# Mutating a minibinder against a DUF3194 domain-containing protein

The target is a DUF3194 domain-containing protein from Methanosarcinaceae.

Target sequence: MKQAKVLEKRIKSELQDMFEQLGSTRYFVEVNPKGQEFAAKIWIESDILDRIATDQDLIKTVSDAVRYVELEFNATIFEELKPLF

Starting binder sequence: SFADAIKNAGNGSELLVKIPESVLKLIEKAVEKGKEKEVIEFIAELIENIGDKIVEAYPGNPYAENVKQRLRMIAITVRILLEEYVKQVKERQ

This is the structural model for those sequences.
């Protein structure tokens, strides 16, 4: 879609500095992957994350924390936006 | 979902960001109230705050710092996708 390519370029432009900070030599952005609207896939090549991600105790602790925050994220959105509706 | 994107932030290869339908509906209501900019900013800041909390829980850990940076990428991407949805909602009105 024509709009998807515009958004891909915009996302890549806004993320440029972070790609460089991560030392990435290859990355791409795909908007509406598999036809999913309001979705984006970001691929980043990074050796540092691959090595760090093999620490299984840390990975589990971070994954548990993310799952907990996911529940708070949904609840927080409804409570903070309730007055608007 | 935002949940999947946040969970995958510790992965070294791929981030998938998908705006849930419930968030799209909240944006529609925010547009009706003229509050869409505030709602988008709040959502983006909430995602970044998750990254801050992870770094606080694991001070000095390079994995936690990388997760925070990937959450910042997600927050920027979410802002851009939601701004596009706002344009589409306003075009329907």
């Amino acid at each position: 879609m024509k709009q998807a390519k515009v958004l891909e370029k915009r996302i890549k432009s806004e993320l440029q500095d972070m790609f460089e900070q991560l030392g990435s030599t290859r990355y791409f952005v795909e908007v509406n992957p598999k036809g999913q609207e309001f979705a984006a896939k970001i691929w980043i090549e990074s050796d540092i994350l691959d090595r760090i991600a093999t620490d299984q105790d840390l990975i589990k602790t971070v994954s548990d924390a993310v799952r907990y925050v996911e529940l708070e994220f949904n609840a927080t959105i409804f409570e903070e936006l309730k007055p608007l509706f | 979902s935002f949940a999947d994107a946040i969970k995958n932030a510790g992965n070294g290869s791929e981030l998938l960001v998908k705006i849930p339908e419930s968030v799209l509906k909240l944006i529609e209501k925010a547009v009706e109230k003229g509050k869409e900019k505030e709602v988008i900013e709040f959502i983006a800041e909430l995602i970044e705050n998750i990254g801050d909390k992870i770094v606080e829980a694991y001070p000095g850990n390079p994995y936690a710092e990388n997760v925070k940076q990937r959450l910042r990428m997600i927050a920027i991407t979410v802002r851009i996708l939601l701004e596009e949805y706002v344009k589409q909602v306003k075009e329907r009105q």

All structures here are computed, and the effect of each mutation is inferred from those predictions rather than measured.

## The binder's helical face

Step 1 applies Tyr63Arg and Ile76Thr to the starting design, and the pair is predicted to be deleterious. Both sit in binder helix 4, where Tyr63 lies against target Ile52, Leu58 and Val62, and Ile76 against target Glu14, Leu15 and Met18. The mutant cannot be placed reliably on the target. More polar side chains may suit these largely hydrophobic patches poorly, though neither mutation can be blamed alone.

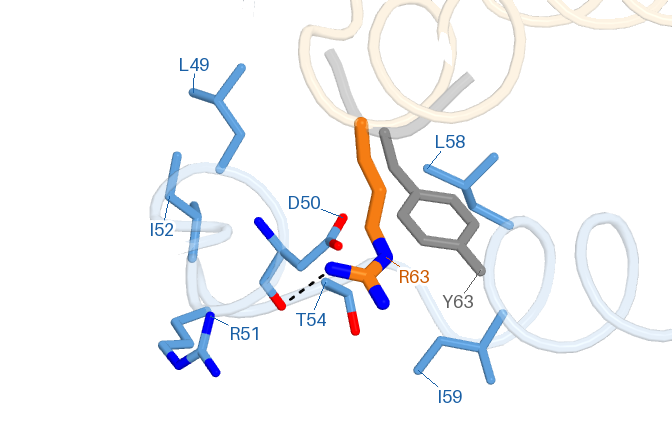
Tyr63Arg, with the old side chain in gray, the new one in orange and target residues, including Leu49, Ile52 and Leu58, in blue. Here and below, any dashes link polar atoms that lie close in one sampled model; only those that persist from model to model count as bonds in the text.

Step 2, Leu24Val with Thr77Met, gives a predicted loss against the starting design. Leu24 in binder helix 2 rests on target Phe38, and Thr77 in helix 4 meets target Ile11 and Ile42. Valine may fall short of the ring, or methionine may crowd its site, but the modelled complex is too uncertain to tell.

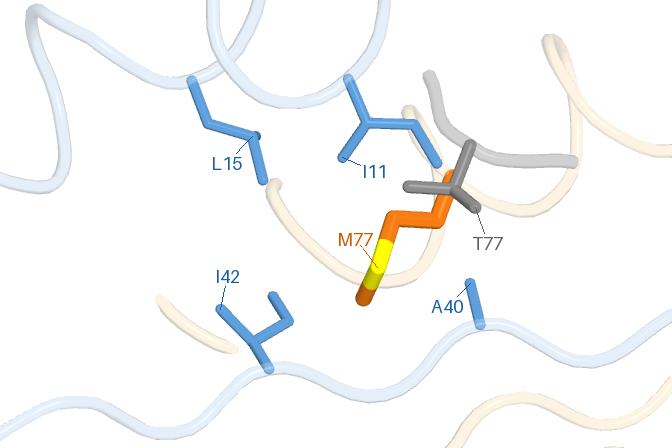
Thr77Met among target Ile11, Leu15, Ala40 and Ile42.

Step 3 tries Ala3Lys and Lys29Ile, which are predicted to be deleterious. Ala3 in binder helix 1 contacts target Glu70, while Lys29 in helix 2 only grazes target Phe85. A lysine near a glutamate looks attractive, yet no dependable binding arrangement emerges to explain the result. The starting design remains the best so far.

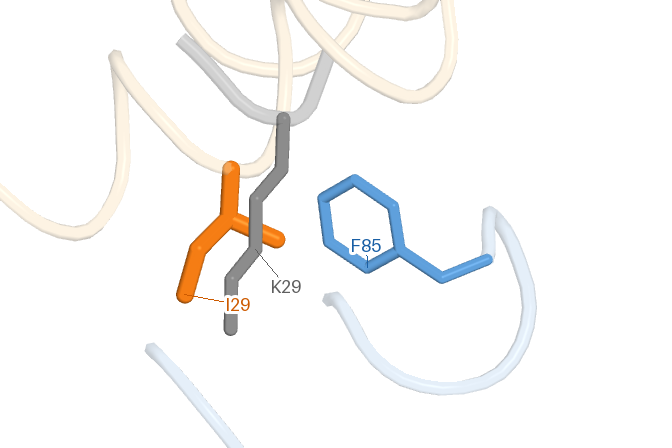
Lys29Ile beside target Phe85.

Step 4 combines Asn8Lys and Arg70Leu, for a large predicted gain. In binder helix 1, Asn8 has no consistent partner, whereas Lys8 forms a salt bridge with target Asp50 and lies against target Ala53 and Thr54. In helix 4, Leu70 contacts target Leu49 as arginine did, but without bringing a charge to that hydrophobic side chain. The backbone of binder Ala9 also gains a hydrogen bond to target Trp43. Either mutation or both could be responsible, and both are carried forward.

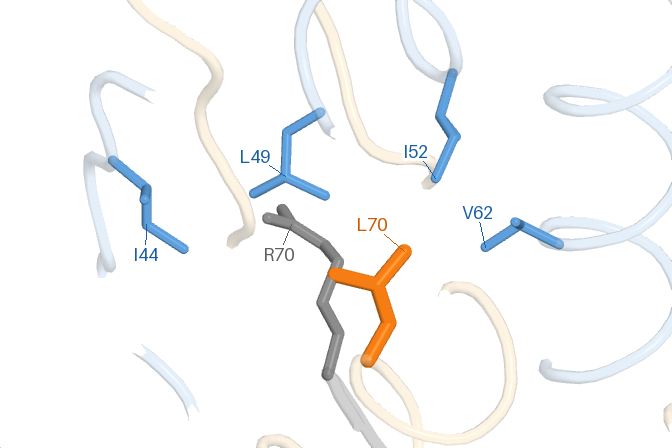
Arg70Leu with target Ile44, Leu49, Ile52 and Val62.

## The strand and its neighbouring helices

Step 5 adds Ile6Leu and Ser13Ile to the best design so far and is predicted to be neutral. In the binder's strand, Ile13 keeps the backbone hydrogen bond to target Ile44 but exchanges serine's hydrogen bonds to target Leu49 and Asp50 for packing across Leu49, Asp50 and Ala53. In helix 1, Leu6 leaves target Leu49 and only brushes Ile52 and Ile59. The exchanges may cancel, and neither mutation is kept.

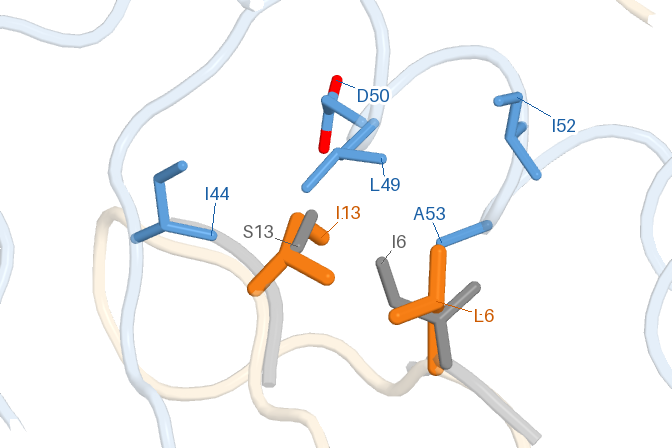
Ser13Ile and Ile6Leu near target Ile44, Leu49, Asp50, Ile52 and Ala53.

Step 6, Leu15Ile with Lys33Leu, leaves the prediction essentially unchanged and is set aside. Strand position 15 bonds to target Ile42 through its backbone, which isoleucine preserves. In binder helix 2, Leu33 retains the contact with target Leu84 and adds Phe85, while binder Ser13 loses its hydrogen bond to target Asp50.

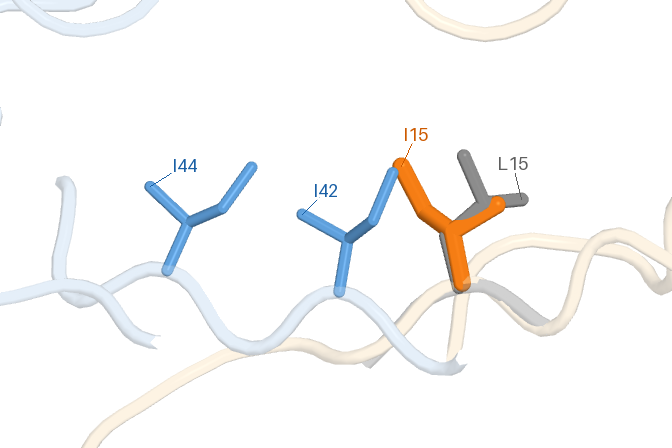
Leu15Ile beside target Ile42 and Ile44.

Step 7 introduces Leu26Trp and Leu70Tyr, with no clear predicted gain or loss. Leu26 in binder helix 2 reaches target Phe73, Ile77, Leu81 and Phe85, but the larger tryptophan keeps only Ile77. Binder Tyr70 stays on target Leu49, suggesting that this site accepts a ring as well as leucine. Both leucines remain in the design.

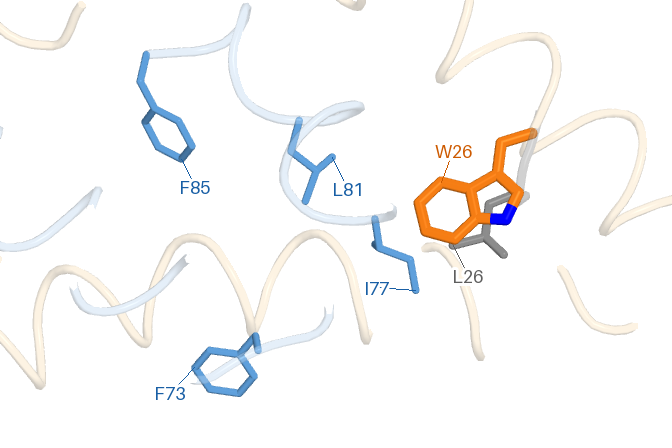
Leu26Trp with target Phe73, Ile77, Leu81 and Phe85.

In step 8, Ile43Met and Gln88Met are predicted to be neutral and are not adopted. Each methionine inherits its predecessor's partner: target Phe73 for position 43 in binder helix 3, and target Phe38 for position 88 in helix 4. Methionine is flexible and sits well against aromatic rings, which may explain the tolerance.

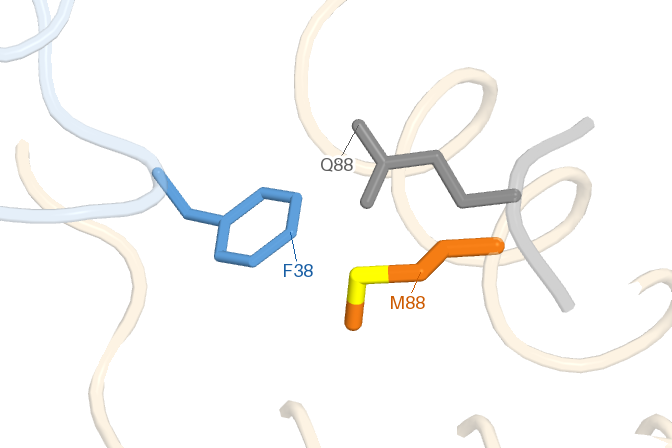
Gln88Met next to target Phe38.

Step 9 pairs Ser13His with Leu81Val, and the prediction is about level with the best design so far. Binder His13 does much of what serine did, bonding to the backbone of target Ile44, touching Leu49 and hydrogen bonding to Asp50. In helix 4, the shorter Val81 holds target Phe38 but no longer reaches Ala39. Most local interactions thus survive, and the step 4 design stays in place.

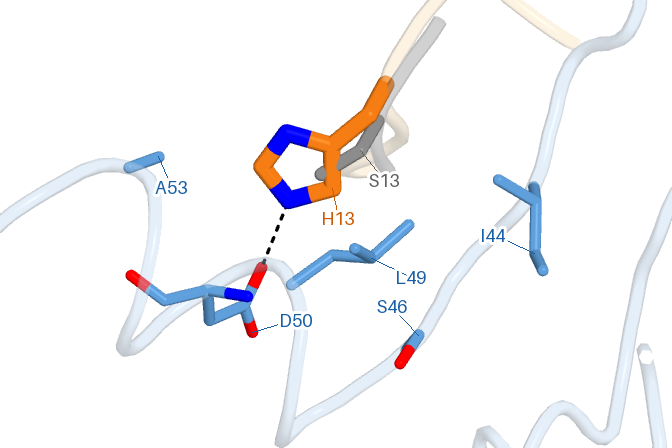
Ser13His among target Ile44, Ser46, Leu49, Asp50 and Ala53.

Step 10 makes Leu46Ala and Glu83Phe, a pair predicted to be neutral. In binder helix 3, Ala46 gives up packing against target Glu72 and Phe73 and merely skims Val69. In helix 4, Phe83 loses the salt bridge to target Arg10 and finds no lasting replacement. The contacts do not explain why this costs so little. Neither mutation goes forward.

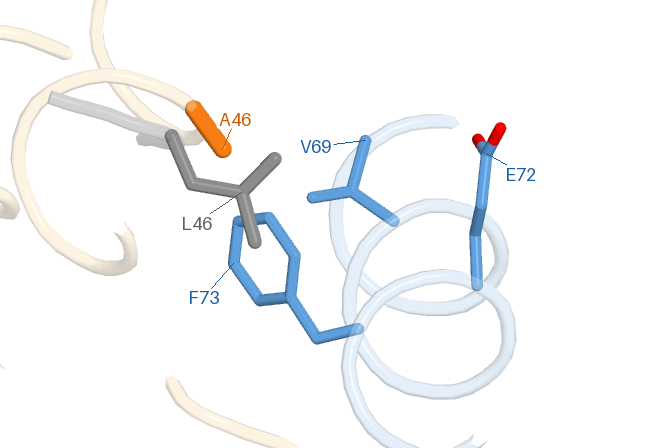
Leu46Ala near target Val69, Glu72 and Phe73.

Step 11 brings in Gly12Ala and Ser13Val, which are predicted to be beneficial. In the binder's strand, Ala12 settles against target Trp43 and Glu45, which glycine only grazed. Val13 gives up serine's side-chain hydrogen bonds, keeps the backbone bond to target Ile44, and packs against both Ile44 and Leu49. Alanine restricts a flexible backbone and valine favors strands, so together they may steady the pairing with the target. Branching at position 13 is unlikely to be the whole explanation, since isoleucine was part of a neutral pair in step 5.

Binder helix 1 also changes partners. Phe2 moves from target Val69 to Val62 and Phe85, Ile6 trades target Leu49 for Ile59, and Lys8 loses its salt bridge. Both mutations are carried forward into the new best design so far.

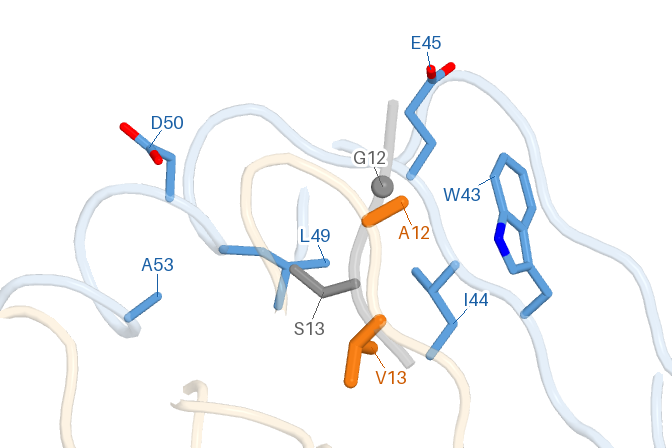
Ser13Val and Gly12Ala with target Trp43, Ile44, Glu45, Leu49 and Asp50.

## The loops and surrounding helices

Step 12, Ser22His with Glu84Phe, has no appreciable predicted effect and is not kept. In binder helix 2, Ser22 hydrogen bonds to target Glu80, whereas histidine makes no stable contact. In helix 4, Phe84 keeps glutamate's contact with target Leu7 and extends to Gln3 and Phe38. Wider packing at one site may offset the lost bond at the other.

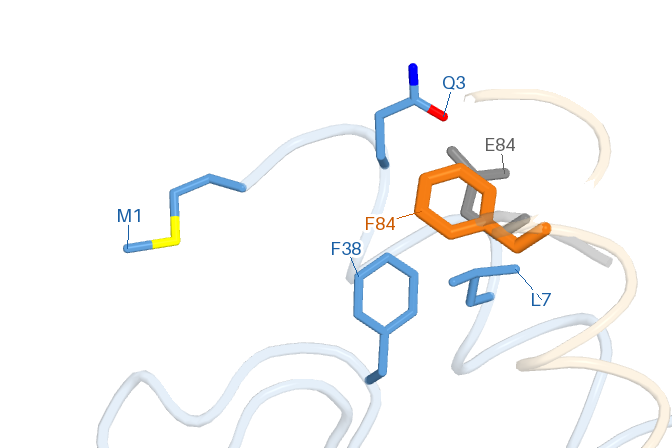
Glu84Phe beside target Met1, Gln3, Leu7 and Phe38.

Step 13 tries Asn11Phe and Gln88Phe, and the result is a predicted loss. Asn11, in the loop before the binder's strand, shares a backbone hydrogen bond with target Ser46, but Phe11 only brushes target Glu45. Binder Phe88 loses glutamine's contact with target Phe38. The binder shifts on the target, and the backbone bond from its Gly10 to target Asp50 disappears. Asparagine may support a turn that phenylalanine adopts less readily, although position 88 could also contribute. The pair is dropped.

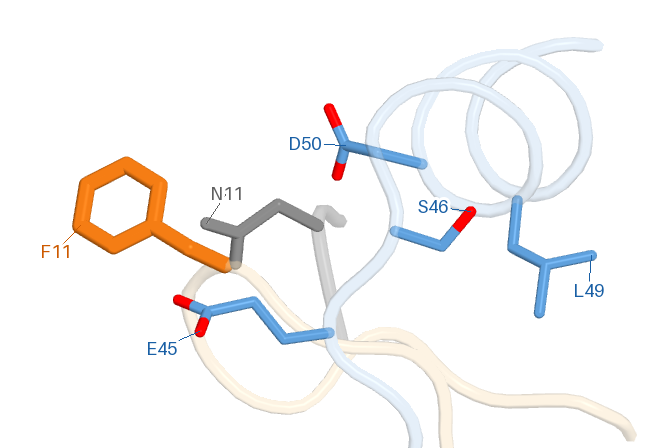
Asn11Phe near target Glu45, Ser46, Leu49 and Asp50.

In step 14, Phe2His and Tyr58Gln are predicted to be deleterious and are discarded. Binder Phe2 nestles against target Val62 and Phe85, with a backbone hydrogen bond to the latter, and histidine maintains none of this. In the loop after binder helix 3, Gln58 keeps target Leu58 and Thr61 and hydrogen bonds to Thr61, but loses Asp57. The bond between binder Gly10 and target Asp50 goes too. Reduced hydrophobic packing is a plausible cause, though the two mutations are not separated.

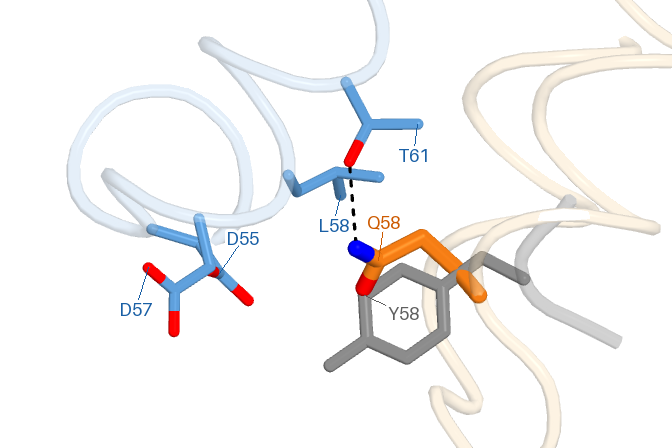
Tyr58Gln with target Asp55, Asp57, Leu58 and Thr61.

Step 15 combines Lys53Met and Ile74Phe, giving a predicted loss. Met53 in binder helix 3 lies on target Tyr68 just as lysine did. In helix 4, Ile74 has only a glancing contact with target Leu84, and Phe74 has no regular partner. These local changes explain little. The cost may be indirect, since binder Ile19 loses its backbone bond to target Phe38 and helix 1 loses packing against target Ile59 and Phe85. The step 11 design stands.

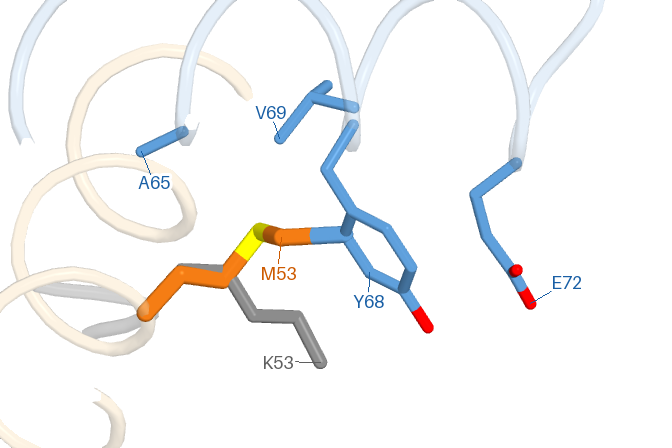
Lys53Met among target Ala65, Tyr68, Val69 and Glu72.

Step 16 applies Leu15Pro and Tyr63Arg, with a large predicted loss. Binder Pro15 still has a backbone hydrogen bond to target Ile42 and packs against it, but proline lacks an amide hydrogen and may strain the strand. Binder Arg63 keeps target Arg51 and Ile52, loses Ile48 and forms a salt bridge with Asp55, which in turn loses its hydrogen bond from binder Asn61. Tyr63Arg also appears in the predicted loss of step 1, making it suspect, but it is never tested alone. Neither mutation is kept.

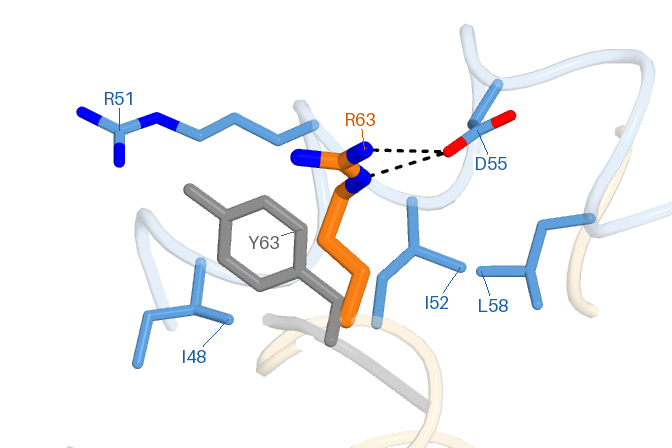
Tyr63Arg with target Ile48, Arg51, Ile52, Asp55 and Leu58.

## The whole interface

The best design overall comes from step 11 and carries Asn8Lys, Gly12Ala, Ser13Val and Arg70Leu. It shows a large predicted gain over the start, and its interface is modelled with confidence.

Final binder sequence: SFADAIKKAGNAVELLVKIPESVLKLIEKAVEKGKEKEVIEFIAELIENIGDKIVEAYPGNPYAENVKQLLRMIAITVRILLEEYVKQVKERQ

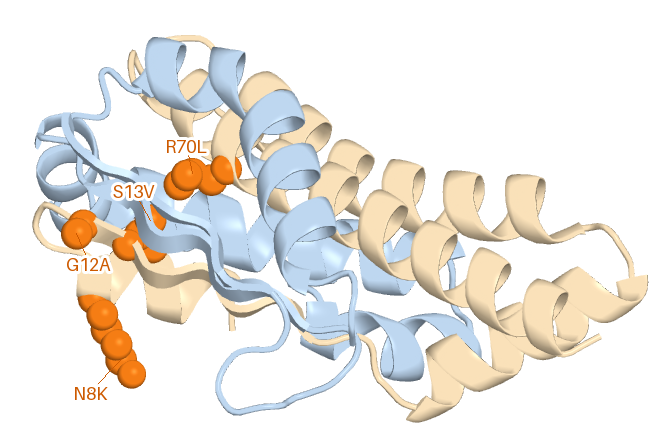
The final complex, with the target in pale blue, the binder in pale orange and the side chains that differ from the start as orange spheres.

The predictions favor a binder that pairs with the target's strand. Binder positions 13, 15, 17 and 19 make backbone hydrogen bonds to target Ile44, Ile42, Ala40 and Phe38, and binder Gly10 and Asn11 extend the pairing to target Asp50 and Ser46. Alanine at 12 together with valine at 13 is preferred. So is an uncharged, hydrophobic residue at 70 together with lysine at 8, although neither is a steady contact in the final model.

Around the strand, the favored design relies largely on nonpolar packing. Binder Phe2, Ile6, Ile50, Ile54 and Tyr58 cover the target helix from Leu58 to Val69, binder Tyr63 meets target Ile48 and Ile52, and binder Met73, Ile76 and Ile80 line the target helix from Ile11 to Phe19. Binder Ile19, Leu24, Leu81 and Tyr85 surround target Phe38. Individual salt bridges appear more dispensable.

The predictions disfavor proline in the strand, more polar replacements at binder positions 2, 58, 63 and 76, and bulkier ones at 11, 74 and 77. Each of these cautions comes from a pair of mutations, so it marks a risk rather than an isolated effect.